The binder covers a mostly helical surface of an OsmC family protein, where leucine, alanine and valine side chains lie among histidines, asparagines and basic residues. The target's N-terminal loop borders this patch.

Target sequence: MQSLPHVYKASASGGPDGPMPLDSPGLATLDTDAPAEFGGSGDYWSPETLLVGAVANCFILTFRALSRHAKLEWTSLAVAVEGTLNKTDSGLRFTHFEIRVQGDESMGEAHHAVLENAKKHCLITNSLLAECSLRIEGR

Starting design, a 93-residue minibinder: GHYTIEELKDELAEVFADEPYALMVFLNILQEAMENPEISEDFREDIAFAILLARNIIEDFEEEYGGDDSEEVQHTREVLQSLLQHLEELQAQ

Computed backbone of the complex, before any changes:
Amino acid sequence: MQSLPHVYKASASGGPDGPMPLDSPGLATLDTDAPAEFGGSGDYWSPETLLVGAVANCFILTFRALSRHAKLEWTSLAVAVEGTLNKTDSGLRFTHFEIRVQGDESMGEAHHAVLENAKKHCLITNSLLAECSLRIEGR
Amino acid sequence: GHYTIEELKDELAEVFADEPYALMVFLNILQEAMENPEISEDFREDIAFAILLARNIIEDFEEEYGGDDSEEVQHTREVLQSLLQHLEELQAQ
Repeated sequence: MQSLPHVYKASASGGPDGPMPLDSPGLATLDTDAPAEFGGSGDYWSPETLLVGAVANCFILTFRALSRHAKLEWTSLAVAVEGTLNKTDSGLRFTHFEIRVQGDESMGEAHHAVLENAKKHCLITNSLLAECSLRIEGR
Repeated sequence: GHYTIEELKDELAEVFADEPYALMVFLNILQEAMENPEISEDFREDIAFAILLARNIIEDFEEEYGGDDSEEVQHTREVLQSLLQHLEELQAQ
């Protein structure tokens, strides 16, 4: 086990146009580009969708770990995240992430508490300024 | 308890270096407690959840290491017990 701090690495390269490879040691290369609204083709991950995807991934990983520690069983969780990019007094930034979740039929009140804690304690959203909300679907 | 909240946060970061999700729960609870003298109802629910986690973690730790008297294991035990004690003190407020 390595102690804190943990260091994560990524690198990108590219020219004046076209997709850009994004690399991290030991990982398959991702081709990325600007999102369509900022002049990209719309066919690639962008900085925006990578950030929103990181929120979704961190949320599921947090829920998984917390459920294990809480000794709660579950089978599936679907997570969809919307990140809102908007102007503010200090410039353009993400102002909100809405996390929408749909759990399996076994999920009850105890699982909902874990979902709320996963939202509050996800390390990616805690590293960001944007407000974060949770919406549990499947009523 | 044995550690101040600041000392406990440092010790928890070492003990839970490979368990960042649980660590985040405990660090956020302790930080919130340091910054806010009043405990809201929402925060009480967070504390209750953290206590559930801490008790389960201690139970699992003692199941695996209960007979181990090594200095490293005893230190971890002390940190985990201090965590639970602080959380219970917060709950009692």

All structures and outcomes here are computed, and none comes from an assay. The binder meets the target with its second and third helices and the loop leading into helix 2. Each variant is made from, and compared with, the best design so far, called the working design.

The first variant combines p.Ala17Gly, p.Asp18Ser and p.Tyr21Arg. In the binder's loop, Ala17 touches target Ser3 and makes a backbone hydrogen bond to His6, while Asp18 rests on target Met1. Tyr21, in helix 2, covers target Leu61, Thr62 and Ala65. Assuming the binder acquires all three, the complex is predicted to be less stable. The loop largely lets go, Arg21 gives up target Ala65, and binder Met24 leaves target Asn126. A floppier loop or a positive charge on a largely nonpolar patch could be responsible, but the effects cannot be separated. The starting design stays.

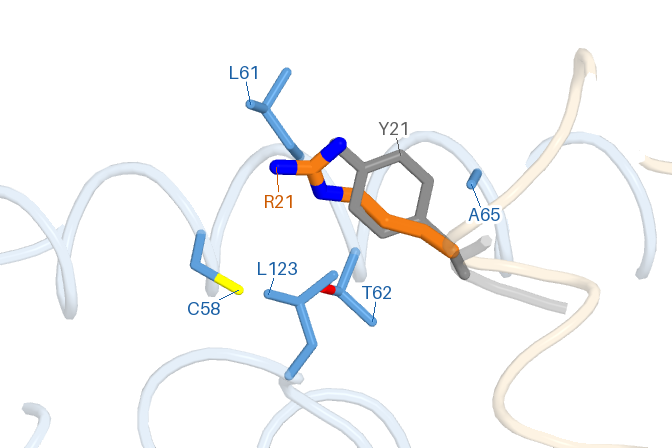
The p.Tyr21Arg site, with the old side chain in gray, the new one in orange, and target Cys58, Leu61, Thr62, Ala65 and Leu123 in blue. Only one of the repeated predictions is pictured each time, with dashes for its possible hydrogen bonds; a bond that most other predictions lack is treated as absent in the text.

The substitution p.Ala22Val enlarges a helix 2 residue that only grazes target Leu66 and His69. With it, the binder's modelled hold on the target tightens. Val22 settles against target His69, and neighbouring Tyr21 reaches target Leu123. The added methyl groups probably fill space that alanine leaves empty. Val22 joins the working design.

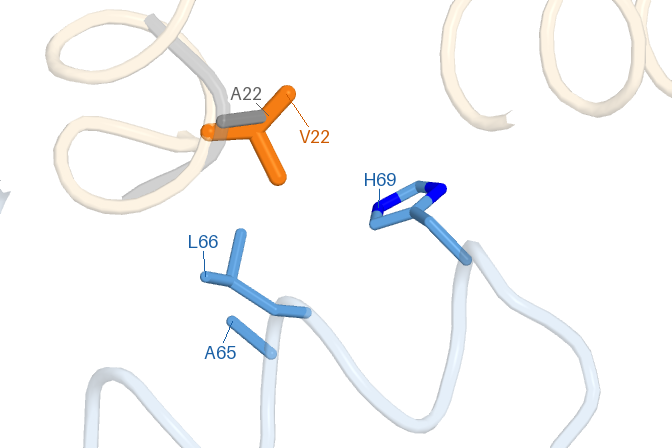
The p.Ala22Val site beside target Ala65, Leu66 and His69.

In helix 3, p.Asn56Gln lengthens a side chain that hydrogen-bonds to the backbone of target His69 and leans on Lys71. This substitution is expected to weaken the complex. Gln56 only brushes those residues, and the salt bridge from binder Glu19 to target Arg68 is lost too. The extra methylene likely carries the amide past its backbone partner, so Asn56 stays.

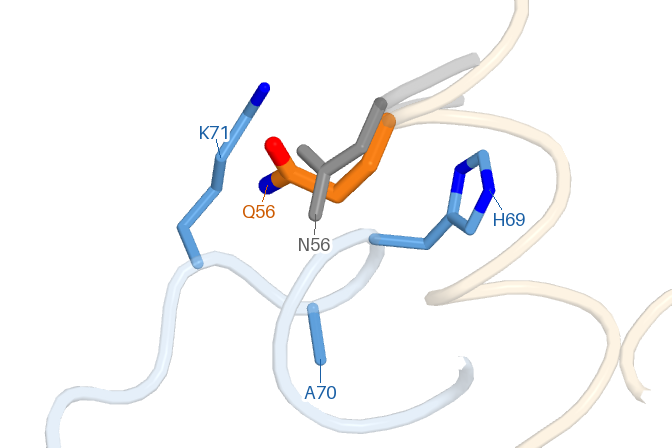
The p.Asn56Gln site with target His69, Ala70 and Lys71.

Back in helix 2, p.Met24Asn replaces a methionine lying against target His121, Leu123 and Asn126. If the binder takes it on, the computed complex becomes more stable. Asn24 hydrogen-bonds to the backbone of target His121 and to Asn126. Binder Asn28 also gains a bond to Asn126, and Val22 reaches target Ala65. This corner seems to reward a short amide that satisfies its polar groups more than a flexible nonpolar chain that covers them. Asn24 is carried forward.

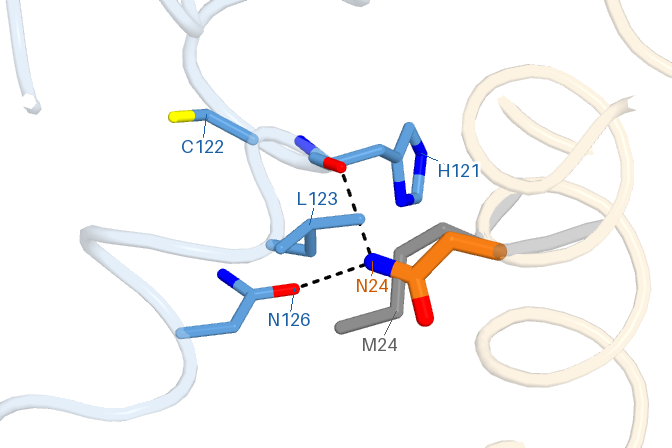
The p.Met24Asn site next to target His121, Cys122, Leu123 and Asn126.

The substitution p.Ile58Thr alters a helix 3 residue with no lasting contact to the target. With it, the predicted hold is essentially unchanged. Thr58 also stays out of the interface, which probably explains the result, and the working design keeps isoleucine.

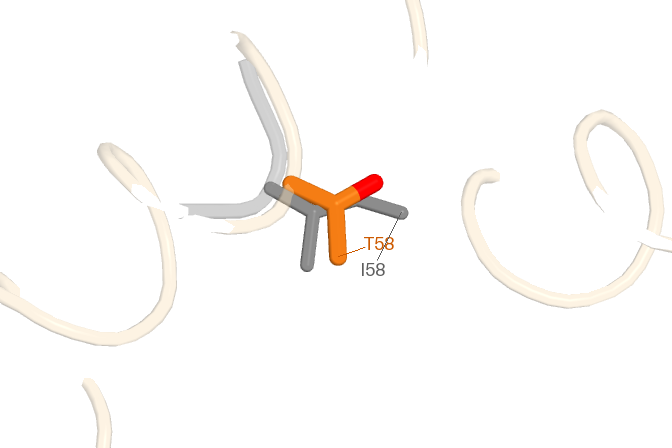
The p.Ile58Thr site, with no target residue near enough to draw.

Another variant joins p.Tyr21Glu, p.Phe43Gln and p.Asp46Thr. Binder Tyr21 now covers target Leu61, Thr62, Ala65 and Leu123. In helix 3, Phe43 is clear of the target and Asp46 forms a salt bridge with target Lys120. Together, the substitutions are expected to leave the complex about as strong as before. Glu21 keeps the tyrosine's partners except Leu123, Thr46 hydrogen-bonds to target Lys120, and binder Val22 loses target Ala65. The replacements may preserve enough of the old contacts, though opposing effects could also cancel. None is kept.

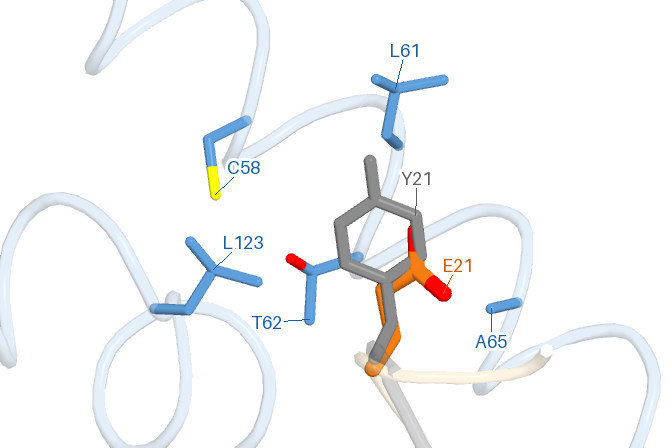
The p.Tyr21Glu site with target Cys58, Leu61, Thr62, Ala65 and Leu123.

The substitutions p.Val25Phe, p.Phe49Leu and p.Glu71Pro also come together. Val25 in helix 2 touches target Leu66 and His121, Phe49 in helix 3 touches target Leu66, Val114 and Asn117, and the binder's Glu71 sits in helix 4, outside the interface. Assuming the binder acquires this set, the complex is predicted to be more stable. Phe25 adds target Asn117 to its contacts, while Leu49 keeps Val114 and Asn117 but leaves Leu66. Along helix 3, Asp46 gains a hydrogen bond to target Asn117, Leu52 meets target Ala70 and Leu53 meets target Leu66; in helix 2, Tyr21 leaves target Ala65. Moving the aromatic ring from one helix to the other may let helix 3 seat more closely, but no single substitution can be credited. All three enter the working design.

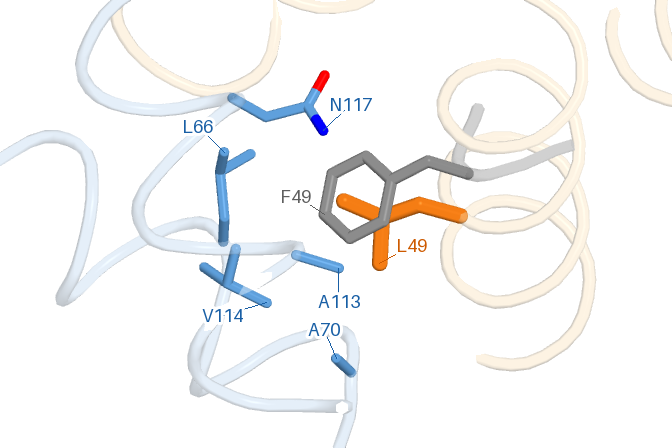
The p.Phe49Leu site among target Leu66, Ala70, Ala113, Val114 and Asn117.

In the binder's loop, p.Asp18Gly removes the side chain of a residue resting on target Met1. With glycine there, the modelled hold stays much the same. Gly18 only skims Met1, suggesting that this contact at the tip of the target chain is worth little. Asp18 remains.

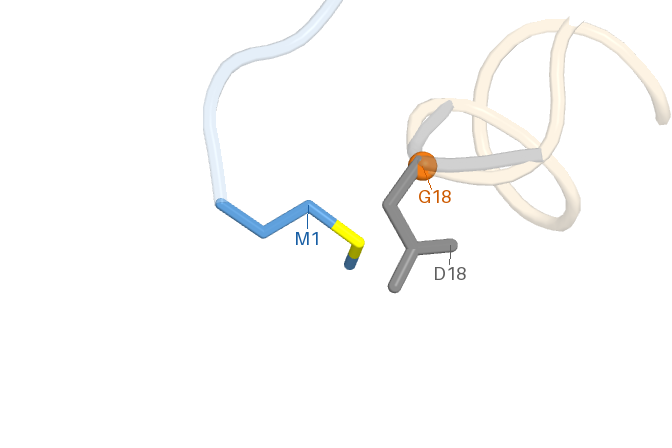
The p.Asp18Gly site beside target Met1.

The substitution p.Ile39Gln falls in the loop between helices 2 and 3, where isoleucine has no regular partner on the target. It is expected to leave the strength of the complex about unchanged. Gln39 finds no partner either, so polarity here seems to matter little to the interface. It is not adopted.

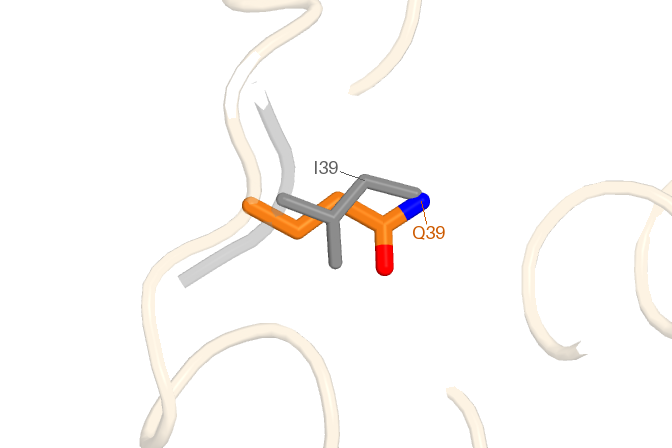
The p.Ile39Gln site, too far from the target for any of its residues to appear.

In helix 3, p.Ile57Ala trims a side chain that lies against target His69. Should the binder acquire it, the computed complex becomes less stable. Ala57 falls short of the target, and although binder Glu19 and Tyr21 pick up contacts, Asn24 and Asn28 lose their hydrogen bonds to target Asn126. Isoleucine may therefore help set the angle of the whole binder as well as covering the histidine ring. Ile57 is retained.

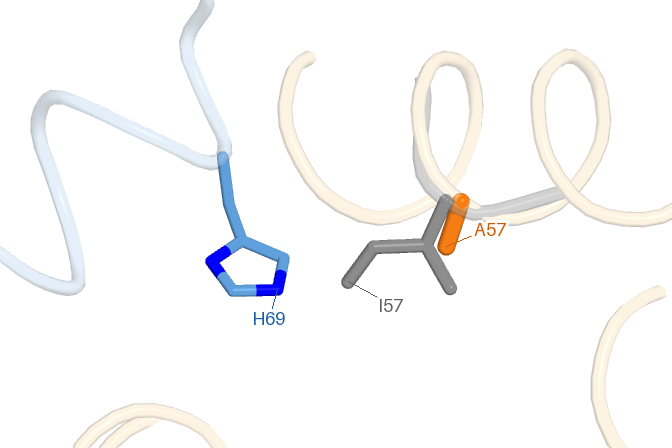
The p.Ile57Ala site with target His69.

The substitution p.Ser82Asp adds a charge in helix 4, at a position that does not engage the target. With it, the predicted hold is about the same. Asp82 is likewise outside the interface, and a new contact between binder Asp46 and target Asn117 brings no evident benefit. The working design keeps serine.

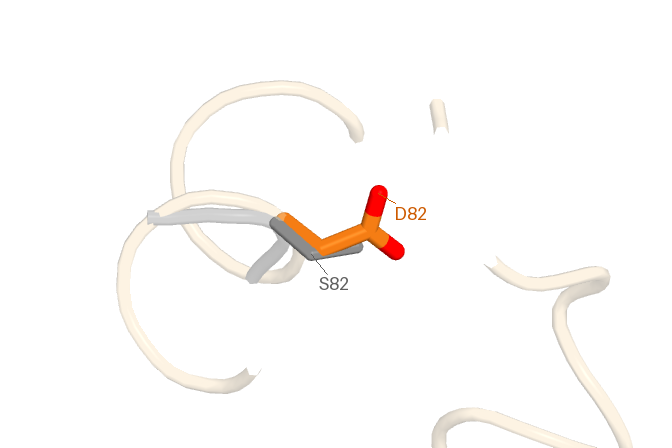
The p.Ser82Asp site, with no target residue in drawing range.

In the loop before helix 2, p.Ala17Val replaces the residue that makes a backbone hydrogen bond to target His6. The change is expected to leave the complex roughly as stable as it is. Val17 trades that bond for contact with target Met1 and Ser3, and binder Asn24 loses its bond to target Asn126. The gains may offset the losses, or the target's N-terminus may simply accept several arrangements. Ala17 stays.

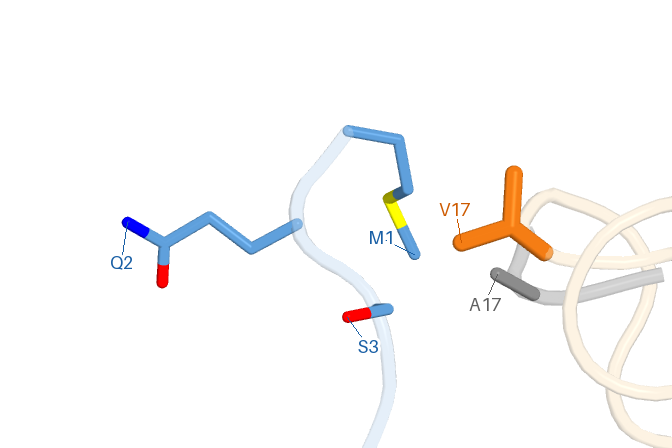
The p.Ala17Val site near target Met1, Gln2 and Ser3.

The substitution p.Ile29His changes a helix 2 residue in only glancing contact with target His121. Assuming the binder acquires it, the complex is predicted to lose stability. His29 sits against His121, and binder Tyr21 and Asn24 gain contacts with target Cys58 and Leu123 respectively, but Leu52 lifts off target Ala70. The contacts alone do not explain the result; a polar ring may fit this spot less well than an aliphatic chain. Ile29 is kept.

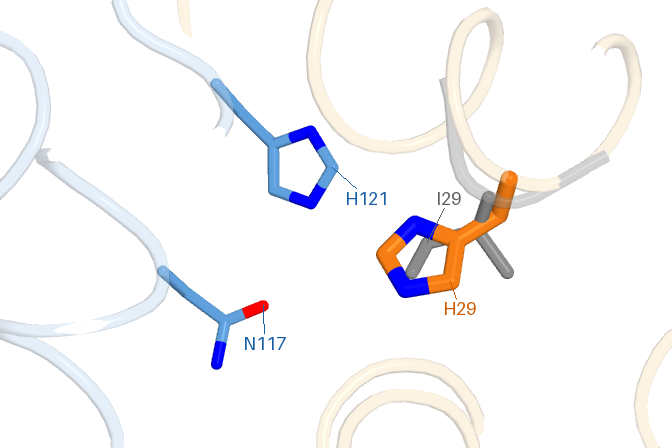
The p.Ile29His site with target Asn117 and His121.

One position earlier, p.Asn28Gln extends an amide that hydrogen-bonds to target His121 and Asn126 and rests against the histidine. With it, the computed hold hardly changes. Gln28 makes the same contacts, although binder Asn24 loses its bond to target Asn126. Unlike position 56, this site apparently has room for either amide. Asn28 remains in the working design.

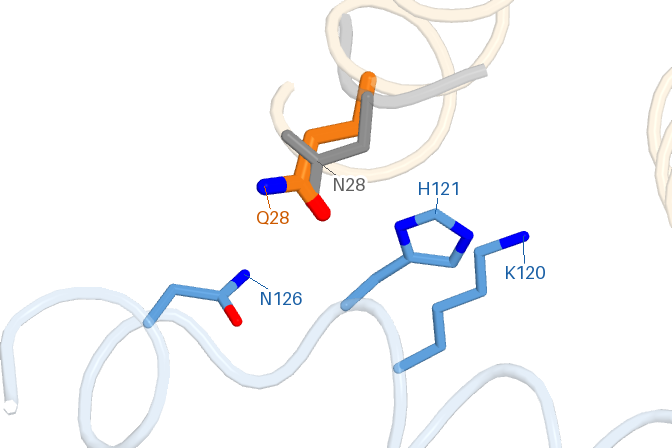
The p.Asn28Gln site beside target Lys120, His121 and Asn126.

The substitution p.Phe25Met replaces the helix 2 ring that contacts target Leu66, Asn117 and His121. It is expected to leave the complex about equally strong. Met25 keeps Leu66 and His121, and binder Tyr21 regains target Ala65. A large nonpolar side chain seems to suffice here without being aromatic. The working design continues with Phe25.

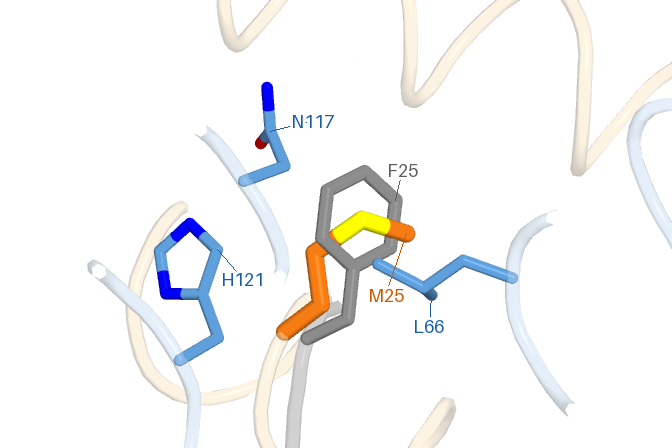
The p.Phe25Met site among target Leu66, Asn117 and His121.

Returning to helix 3, p.Ile57Gln puts a polar side chain where isoleucine covers target His69. If the binder acquires it, the modelled complex is less stable. Gln57 hydrogen-bonds to His69 and binder Glu59 gains a salt bridge with target Lys71, yet Asn24 and Asn28 again lose their bonds to target Asn126. Taken with the alanine variant, this suggests that position 57 needs nonpolar bulk, for which a hydrogen bond is a poor replacement. Ile57 stays.

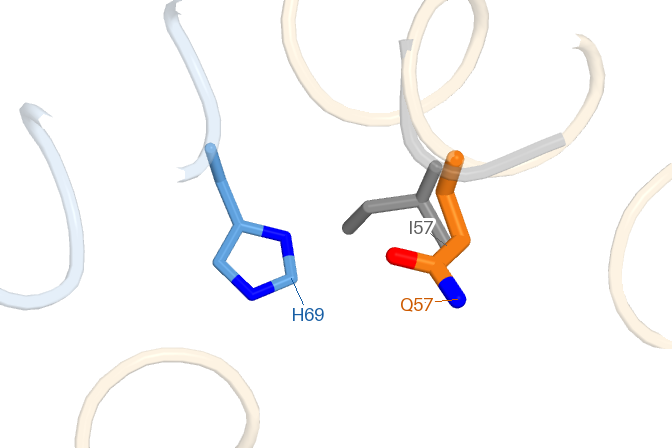
The p.Ile57Gln site next to target His69.

The loop substitution p.Glu19Asn changes a residue that forms a salt bridge with target Arg68 and a hydrogen bond with His69. With it, the binder's predicted hold loosens. Asn19 keeps the hydrogen bond but, being shorter and neutral, cannot form the salt bridge. The lost charge pair is the likely cause, and Glu19 is retained.

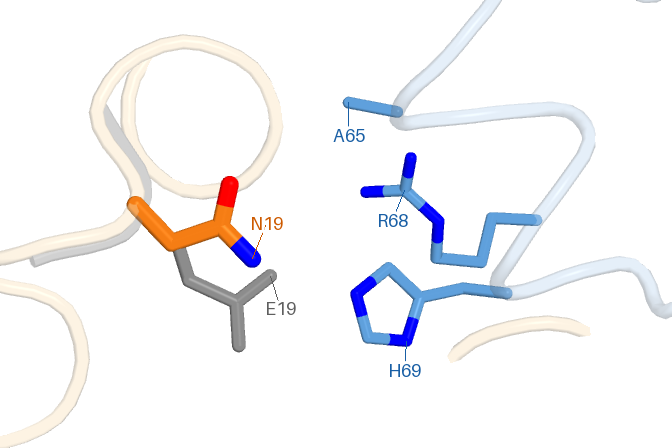
The p.Glu19Asn site with target Ala65, Arg68 and His69.

The substitution p.Asn56Leu puts a similarly sized nonpolar group in place of the helix 3 amide that bonds to the backbone of target His69 and touches Lys71. It is expected to weaken the complex. Leu56 lies against target Ala70 and Lys71 without the hydrogen bond, and binder Leu52 loses Ala70. Glutamine and leucine both forfeit the backbone bond, which suggests that asparagine's length and polarity matter together. Asn56 is kept.

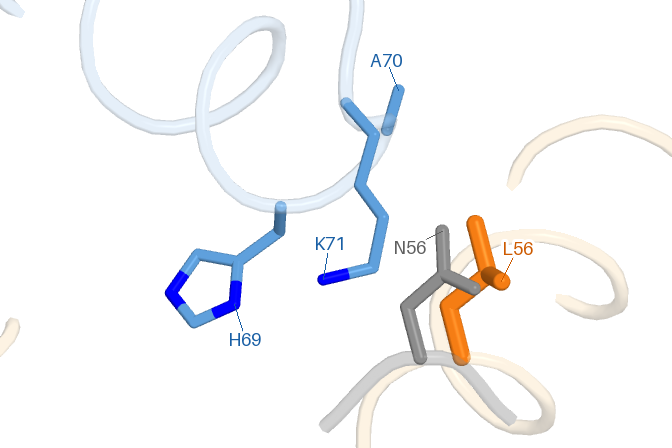
The p.Asn56Leu site beside target His69, Ala70 and Lys71.

Also in helix 3, p.Leu49Asp places a carboxylate where leucine contacts target Val114 and Asn117. Assuming the binder acquires it, the computed complex is less stable. Asp49 hydrogen-bonds to Asn117 but abandons Val114, while binder Asp46 loses its own bond to Asn117 and Leu52 leaves target Ala70. Phenylalanine and leucine both cover the target's valine, and a charged group is probably costly to bury beside it. Leu49 remains.

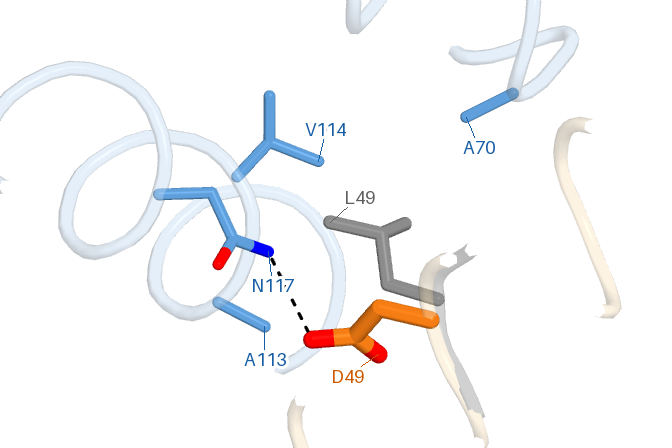
The p.Leu49Asp site among target Ala70, Ala113, Val114 and Asn117.

The best design overall carries p.Ala22Val, p.Met24Asn, p.Val25Phe, p.Phe49Leu and p.Glu71Pro. It is predicted to bind far better than the starting design, and its interface is modelled with confidence.

Final sequence: GHYTIEELKDELAEVFADEPYVLNFFLNILQEAMENPEISEDFREDIALAILLARNIIEDFEEEYGGDDSPEVQHTREVLQSLLQHLEELQAQ

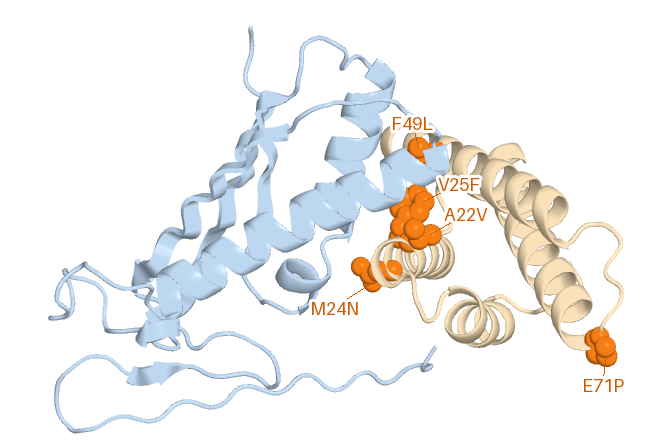
The whole final complex, with the target in pale blue, the binder in pale orange and the side chains that differ from the start as orange spheres.

For this target, the predictions favor a nonpolar centre with well-placed polar groups around it. Binder Val22, Leu53 and Ile57 surround target His69, Leu52 covers target Ala70, and Leu49 covers target Val114. Position 25 takes a large nonpolar residue, phenylalanine or methionine, against target Leu66 and His121. On either side, binder Asn24 and Asn56 reach the target backbone at His121 and His69 respectively, and either amide serves at position 28. Acidic binder residues meet the basic rim: Glu19 pairs with target Arg68, Asp46 with Lys120 and Asp60 with Lys71, though only Glu19 is tested on its own.

The predictions are largely indifferent to the single substitutions tried at binder positions 17 and 18, and at 39, 58 and 82 outside the interface. They disfavor a small or polar residue at 57, a longer or nonpolar one at 56, a short neutral one at 19, histidine at 29 and aspartate at 49. Trading nonpolar contact for hydrogen bonding is favored at 24, where the new amide reaches the target backbone, but not at 49 or 57, where the predictions favor keeping the nonpolar side chain.